Student: What is the target, and where does the nanobody sit?

Tutor: It is a CBS domain-containing protein from Rhodobacterales. The site is mostly loops, with some helix and strand. Every structure and binding effect here is computed, not measured.

Student: The target sequence is: MRDVHQIMQSDVTIITPDTTAQAVAALMQARNIGFVPVCENRRPVGVVTDRDIVLRLMCRTGLGADMSVGQIMSEPVITCRADDSISHGAGIMGDYQIRRLIVCDDDGQIVGILSLGDIARDVCEKTAGETLGEIVEFR

The starting nanobody, numbered sequentially, is: QVQLVESGGGLVQAGGSLRLSCAASGFTFSTRSMYWYRQAPGKEREWVAAISGYSSRAEYADSVKGRFTISRDNAKNTVYLQMNSLKPEDTAVYYCYVFGRGDYWGQGTQVTVSA

Folding the sequences together gives this model.
Amino acid sequence: MRDVHQIMQSDVTIITPDTTAQAVAALMQARNIGFVPVCENRRPVGVVTDRDIVLRLMCRTGLGADMSVGQIMSEPVITCRADDSISHGAGIMGDYQIRRLIVCDDDGQIVGILSLGDIARDVCEKTAGETLGEIVEFR
Amino acid sequence: QVQLVESGGGLVQAGGSLRLSCAASGFTFSTRSMYWYRQAPGKEREWVAAISGYSSRAEYADSVKGRFTISRDNAKNTVYLQMNSLKPEDTAVYYCYVFGRGDYWGQGTQVTVSA
Repeated sequence: MRDVHQIMQSDVTIITPDTTAQAVAALMQARNIGFVPVCENRRPVGVVTDRDIVLRLMCRTGLGADMSVGQIMSEPVITCRADDSISHGAGIMGDYQIRRLIVCDDDGQIVGILSLGDIARDVCEKTAGETLGEIVEFR
Repeated sequence: QVQLVESGGGLVQAGGSLRLSCAASGFTFSTRSMYWYRQAPGKEREWVAAISGYSSRAEYADSVKGRFTISRDNAKNTVYLQMNSLKPEDTAVYYCYVFGRGDYWGQGTQVTVSA
């Protein structure tokens, strides 16, 4: 049984609650990402997605790009531990109906992001699964 | 069932003050950003102020900065709008608002500022 840290994405872009929506959108574009943890002192306090920006800011009259992400982010943050089993992480995703988890160390500091895609790739690790993963990444 | 109930509106002379309250129920209040909007006759509803669930950080529309203060009391599940130096242009129905699985609005409270 593999642990979460063995399959998670550990190169994580994070921001603070004071970051503006415009700055986060620019970051999302530059890094080609749609999910960004919001942290204070490396401790997750929320998450923001490109969908959150569209629905909670751009679709609301009077809110502008200078609004801080702390106003539009999702709380509470759903997390798991780096040494949790992958099955435990999948269970949390099912229970909360989410596709991504913030992964924390024993001190509650962010160390990664676990996605449903990470779990799916691990399940399909045989040669066929590795070949499919390479094709999807090639695009 | 999310409920938002505004109170504290009324008639006030220009230069005066009012404090609006919004009692919230049916959701976890302490983690949600809360918003005040207003709608003057014949105009679109406009954002006035917001206060985050985390750290209770406040943000304001330019038209009210320095005159209005948003605050929250998580023990009472209540958000407030202190409106000072009121102008006739502030006359509107004021609405409390929260994001959820949908948009949730209060019934509104009328604020009328006479010249």

The first round mutates the binder with Thr31Ile and Tyr35Gly in CDR1 and Ser52His in CDR2. Thr31 grazes target Glu75, while Tyr35 and the Ser52 backbone hydrogen-bond to target Gln71. How does predicted affinity change?

Tutor: It falls, and no reliable pose emerges. Glycine removes a hydrogen bond and histidine may crowd Gln71, but their effects can't be separated.

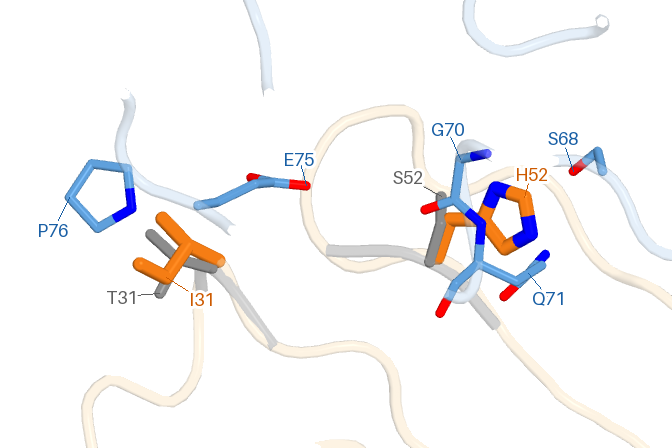
Ser52His and Thr31Ile overlaid on the earlier pose near target Gln71 and Glu75, with old side chains gray, new ones orange and target residues blue. Only one of the repeated predictions is pictured each time, with dashes for its possible hydrogen bonds; the description keeps to bonds found in a majority of the models.

Student: In CDR3, Tyr97 lies against target Arg60 and hydrogen-bonds to it. Is Tyr97Ser expected to increase affinity?

Tutor: No, a decrease is expected, with the placement uncertain. This design may need the ring's support for Arg60.

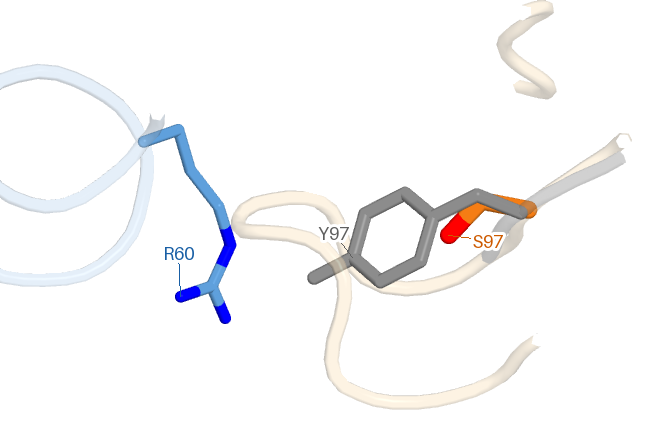
Tyr97Ser overlaid on the earlier pose, with target Arg60.

Student: Suppose Phe99, which rests on target Arg56 from CDR3, carries Phe99Trp. Would the binder be poorer?

Tutor: No, it is predicted to be far better, becoming the best design so far. Trp99 still meets Arg56, and binder Tyr54 trades target Gly70 for Val45. The broader ring probably suits arginine's flat, charged end.

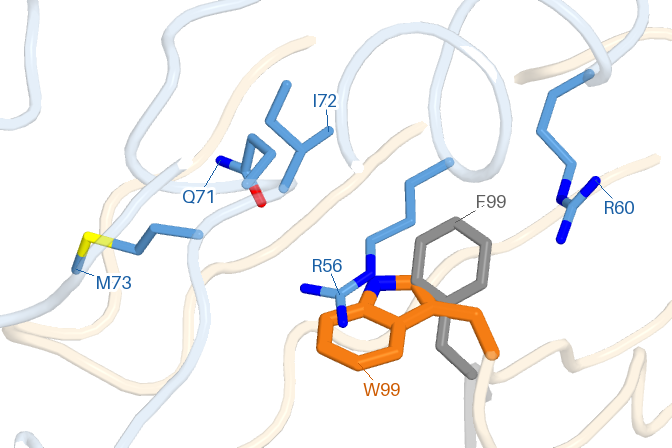
Phe99Trp with target Arg56, Arg60 and Gln71.

Student: With Trp99 kept, what do Ile51Leu, Gly53Thr and Asp103Ala do to complex formation? Ile51 and Gly53 only brush target Gln71 and Glu75, respectively; Asp103 forms a salt bridge with target Arg60.

Tutor: It is predicted to be strongly disfavoured, without a dependable pose. Losing the charge pair is one plausible cause.

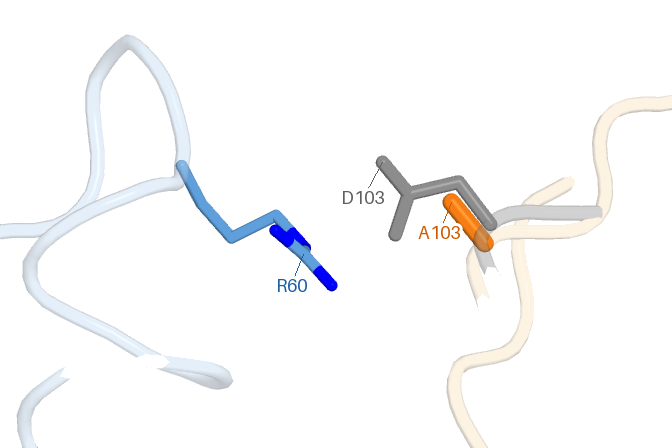
Asp103Ala overlaid on the earlier pose, with target Arg60.

Student: Does Ser52Ala alone reduce affinity? Ser52 bonds to target Gln71 through its own backbone.

Tutor: Yes, the prediction drops sharply and the pose is unresolved. Alanine keeps that backbone, so the contacts don't explain it.

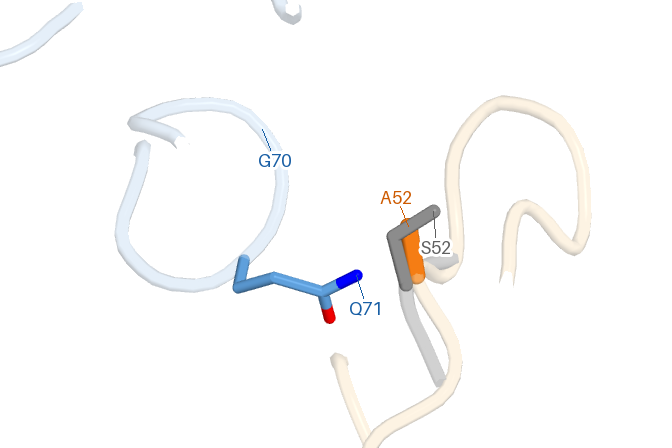
Ser52Ala with target Gly70 and Gln71.

Student: Could Ala50Thr, Ile51His and Arg57His in CDR2 cost some grip? The first two positions skim target Gln71, and the Arg57 backbone bonds to it.

Tutor: Yes, the modelled grip loosens greatly, with no convincing pose. Together they may distort the stretch that cradles Gln71.

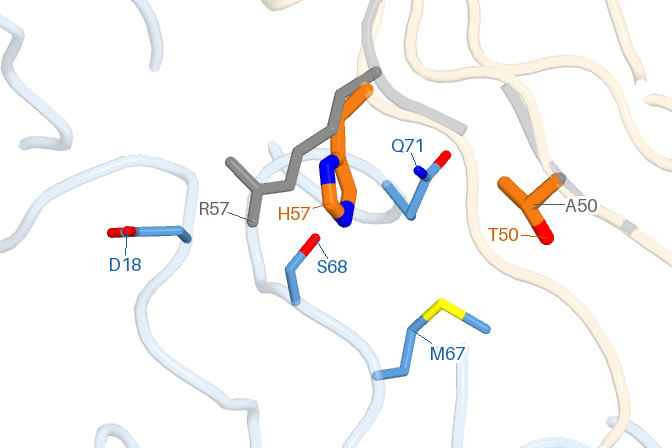
Arg57His and Ala50Thr overlaid on the earlier pose, with target Asp18, Met67 and Gln71.

Student: How does predicted affinity respond to Tyr54Phe, Tyr97Phe and Trp99Gln? Tyr54 touches target Pro17, Glu40, Val45 and Met73, and its backbone bonds to Glu75. Tyr97 holds target Arg60, and Trp99 covers target Arg56.

Tutor: It falls steeply, and no pose is trustworthy. Two hydroxyls and the large ring vanish together, and any could matter.

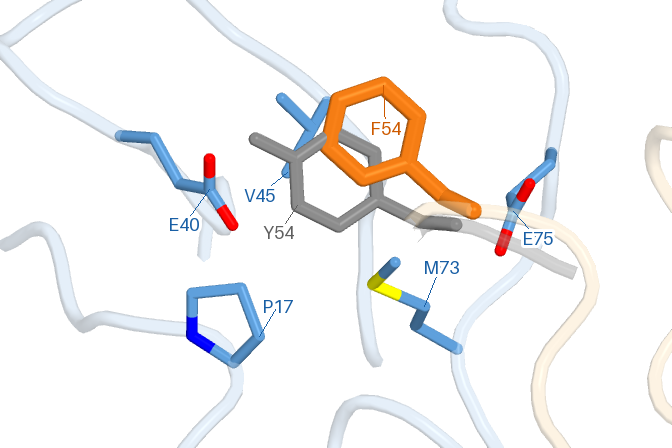
Tyr54Phe with target Pro17, Glu40, Val45 and Met73.

Student: Are Thr31Ser, Ser52Gly and Tyr54Gln expected to increase affinity? Thr31 now leans on target Glu75, Ser52 bonds to target Gln71, and Tyr54 covers the patch around target Pro17.

Tutor: No, a large decrease is expected, without a settled pose. Glutamine may suit that mostly greasy patch poorly, and glycine may loosen the loop.

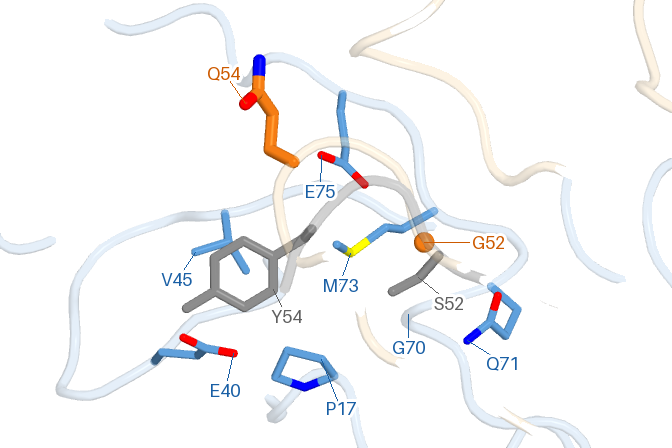
Tyr54Gln and Ser52Gly with target Pro17, Val45, Gln71 and Met73.

Student: Suppose Ser33Ala, Tyr35Lys and Ser52Arg are present, replacing three hydrogen-bond partners of target Gln71. Would the binder be poorer?

Tutor: Yes, much poorer by prediction, with no clear placement. A hydroxyl goes from position 33, and two long cations may fit badly near target Arg56.

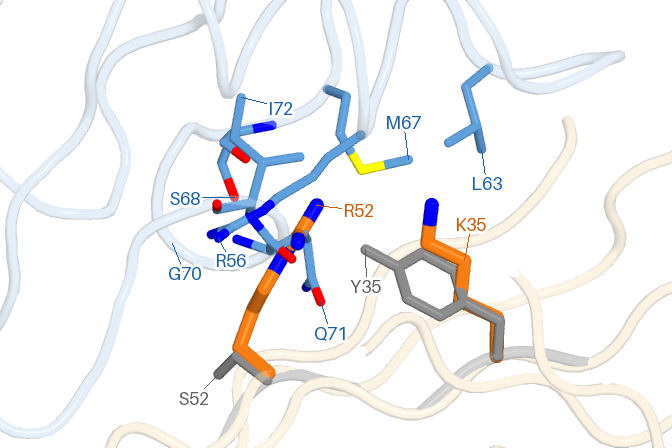
Ser52Arg and Tyr35Lys overlaid on the earlier pose, with target Arg56, Leu63 and Gln71.

Student: Predict complex formation with Ala50Ser, Ser52Trp and Asp103Ile. Ala50 grazes target Gln71, Ser52 bonds to it, and Asp103 pairs with target Arg60.

Tutor: It is predicted to be heavily disfavoured, and the pose is unreliable. Bulk at 52 and the lost salt bridge are both suspects.

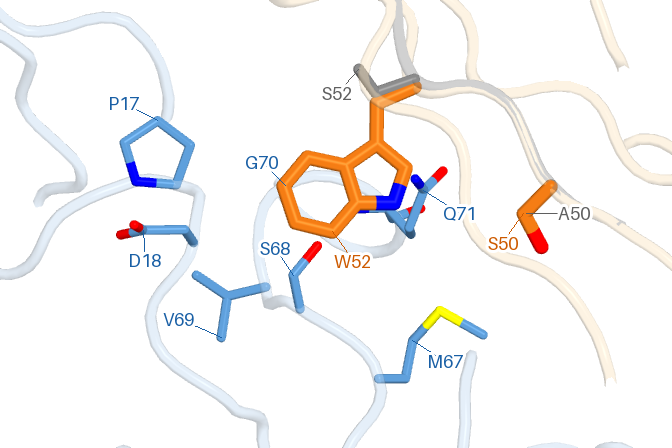
Ser52Trp and Ala50Ser overlaid on the earlier pose, with target Met67, Gly70 and Gln71.

Student: Do Ala50Leu, Tyr97Glu and Trp99Asp reduce affinity? Ala50 brushes target Gln71, while the two rings rest on target Arg60 and Arg56.

Tutor: Yes, computed affinity drops greatly, with no credible pose. Acids might seem natural partners for arginines, but they may not replace the rings' surface, and Leu50 could also interfere.

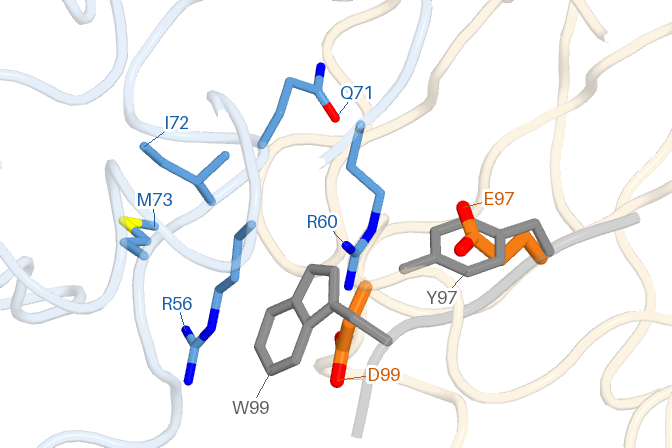
Trp99Asp and Tyr97Glu overlaid on the earlier pose, with target Arg56 and Arg60.

Student: Could Thr31Tyr, Tyr35Phe and Gly53Ser cost some grip? Thr31 touches target Glu75, Gly53 hardly does, and Tyr35 bonds to the target's Gln71 backbone.

Tutor: No, the modelled grip tightens, making this the best design so far. Tyr31 lies on target Glu75 and Pro76, and Phe35 on Leu63. Ser53 hydrogen-bonds to Glu75, while binder Tyr54 loses its bond there. Added nonpolar contact and the new bond probably outweigh the losses, though no single mutation can be credited.

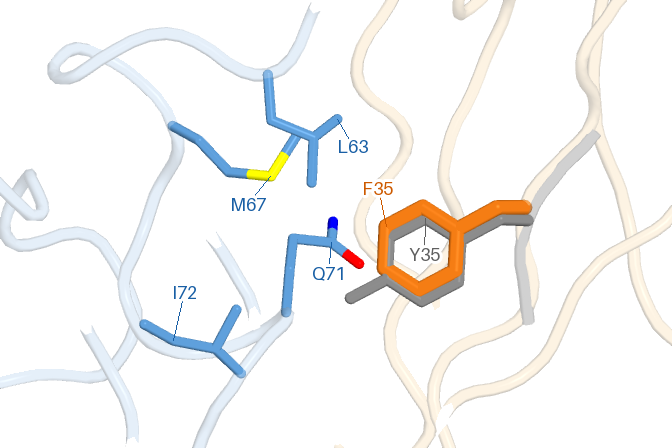
Tyr35Phe with target Leu63, Met67 and Gln71.

Student: On this new background, how does Ser52Ala change predicted affinity? The Ser52 backbone still bonds to target Gln71.

Tutor: It holds about steady, so the best design so far stands. Ala52 keeps the bond. Given the earlier drop, tolerance for alanine seems to depend on the surrounding residues.

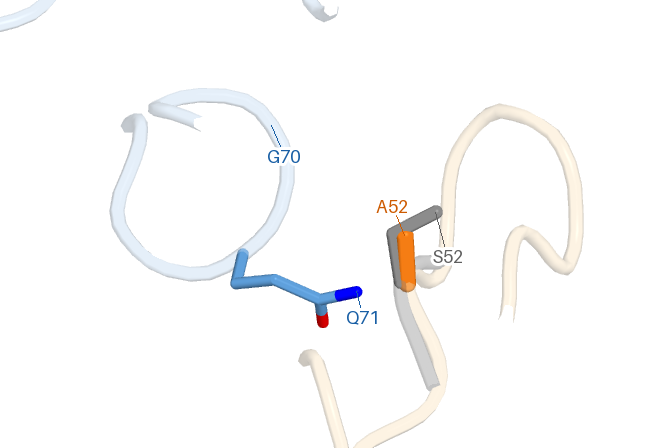
Ser52Ala with target Gly70 and Gln71.

Student: Are Ala50Gln, Tyr97His and Trp99Asn expected to increase affinity? The old residues rest on target Gln71, Arg60 and Arg56, respectively, with Tyr97 also hydrogen-bonding.

Tutor: No, a large decrease is expected. Gln50, His97 and Asn99 keep those partners, and Asn99 adds bonds to target Arg60 and the Gln71 and Met73 backbones. But the pose shifts, and binder Ser33 loses its bonds to Gln71. Extra hydrogen bonds apparently can't repay the disturbed fit.

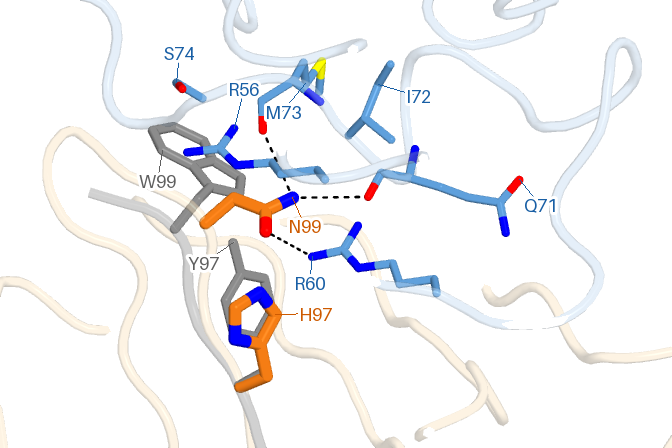
Trp99Asn and Tyr97His with target Arg56, Arg60, Gln71 and Met73, the old binder overlaid on the new pose.

Student: Suppose Ser52Ala, Ser55Arg and Tyr97Ser come together. Ser52 bonds to target Gln71, Ser55 in CDR2 has no steady partner, and Tyr97 holds target Arg60. Would the binder be poorer?

Tutor: No, it is predicted to be better, and becomes the best design so far. Ala52 keeps its bond and nestles against Gln71, which binder Ala50 no longer does. Ser97 still bonds to Arg60, and Arg55 makes no lasting contact. The contacts don't explain the gain, but the ring at 97 seems dispensable here, unlike in the starting design.

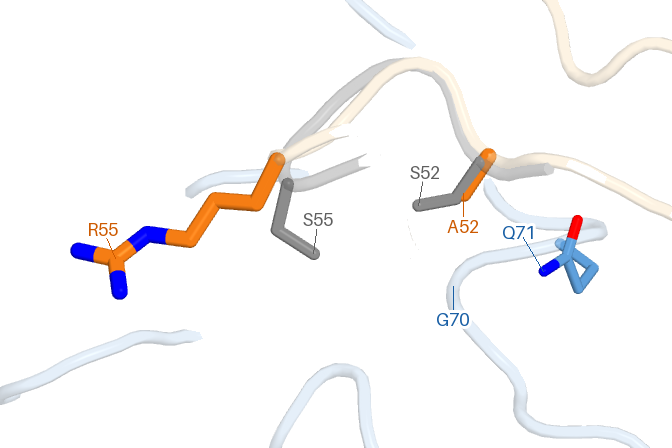
Ser52Ala and Ser55Arg with target Gly70 and Gln71.

Student: From there, predict complex formation with Ile51Leu, Ala52Leu and Tyr54Phe. Ile51 skims target Gln71, Ala52 bonds to it, and Tyr54 covers target Pro17, Val45 and Met73.

Tutor: It is predicted to be strongly disfavoured. The pose shifts: Leu51 has no steady partner, Leu52 meets target Gly70 instead of Gln71, and Phe54 retains only Pro17. Leucine at 52 may be too large, though it isn't tested alone.

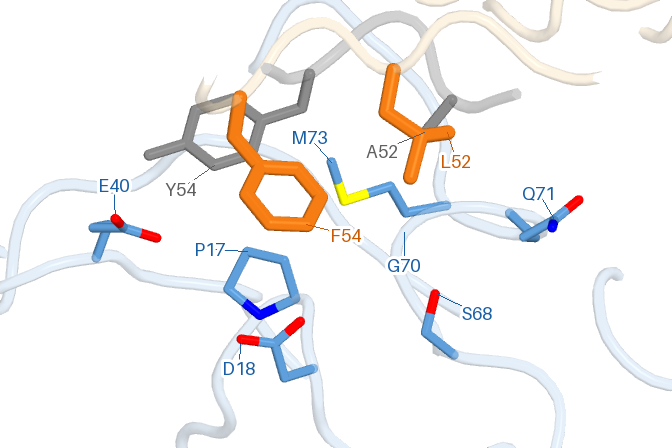
Tyr54Phe and Ala52Leu with target Pro17, Gly70, Gln71 and Met73.

Student: Which design is best overall?

Tutor: The one carrying Thr31Tyr, Tyr35Phe, Ser52Ala, Gly53Ser, Ser55Arg, Tyr97Ser and Phe99Trp, predicted to bind far better than the start: QVQLVESGGGLVQAGGSLRLSCAASGFTFSYRSMFWYRQAPGKEREWVAAIASYRSRAEYADSVKGRFTISRDNAKNTVYLQMNSLKPEDTAVYYCSVWGRGDYWGQGTQVTVSA

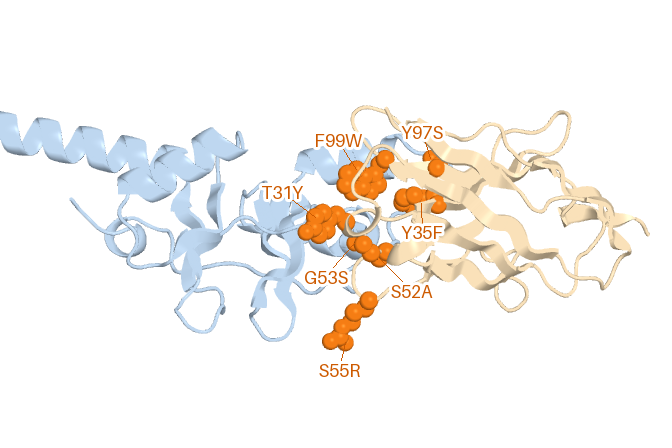
The final complex, target pale blue and binder pale orange, with mutated side chains as orange spheres.

Student: What does this target want from a binder?

Tutor: The predictions favour surrounding target Gln71 with hydrogen bonds from Ser33, Glu59, Trp99 and the backbones of 52 and 57. They favour aromatic rings: Trp99 on target Arg56, Tyr54 on Pro17, Val45 and Met73, Tyr31 on Glu75 and Pro76, and Phe35 and framework Trp47 by Leu63. Polar partners complete the site: Asp103 and a hydroxyl at 97 for target Arg60, Ser53 for Glu75, and Arg57 for Asp18.

They disfavour bulk at 50 or 52, smaller polar residues at 99, and replacing Tyr54 or Asp103, although those warnings all come from combined mutations.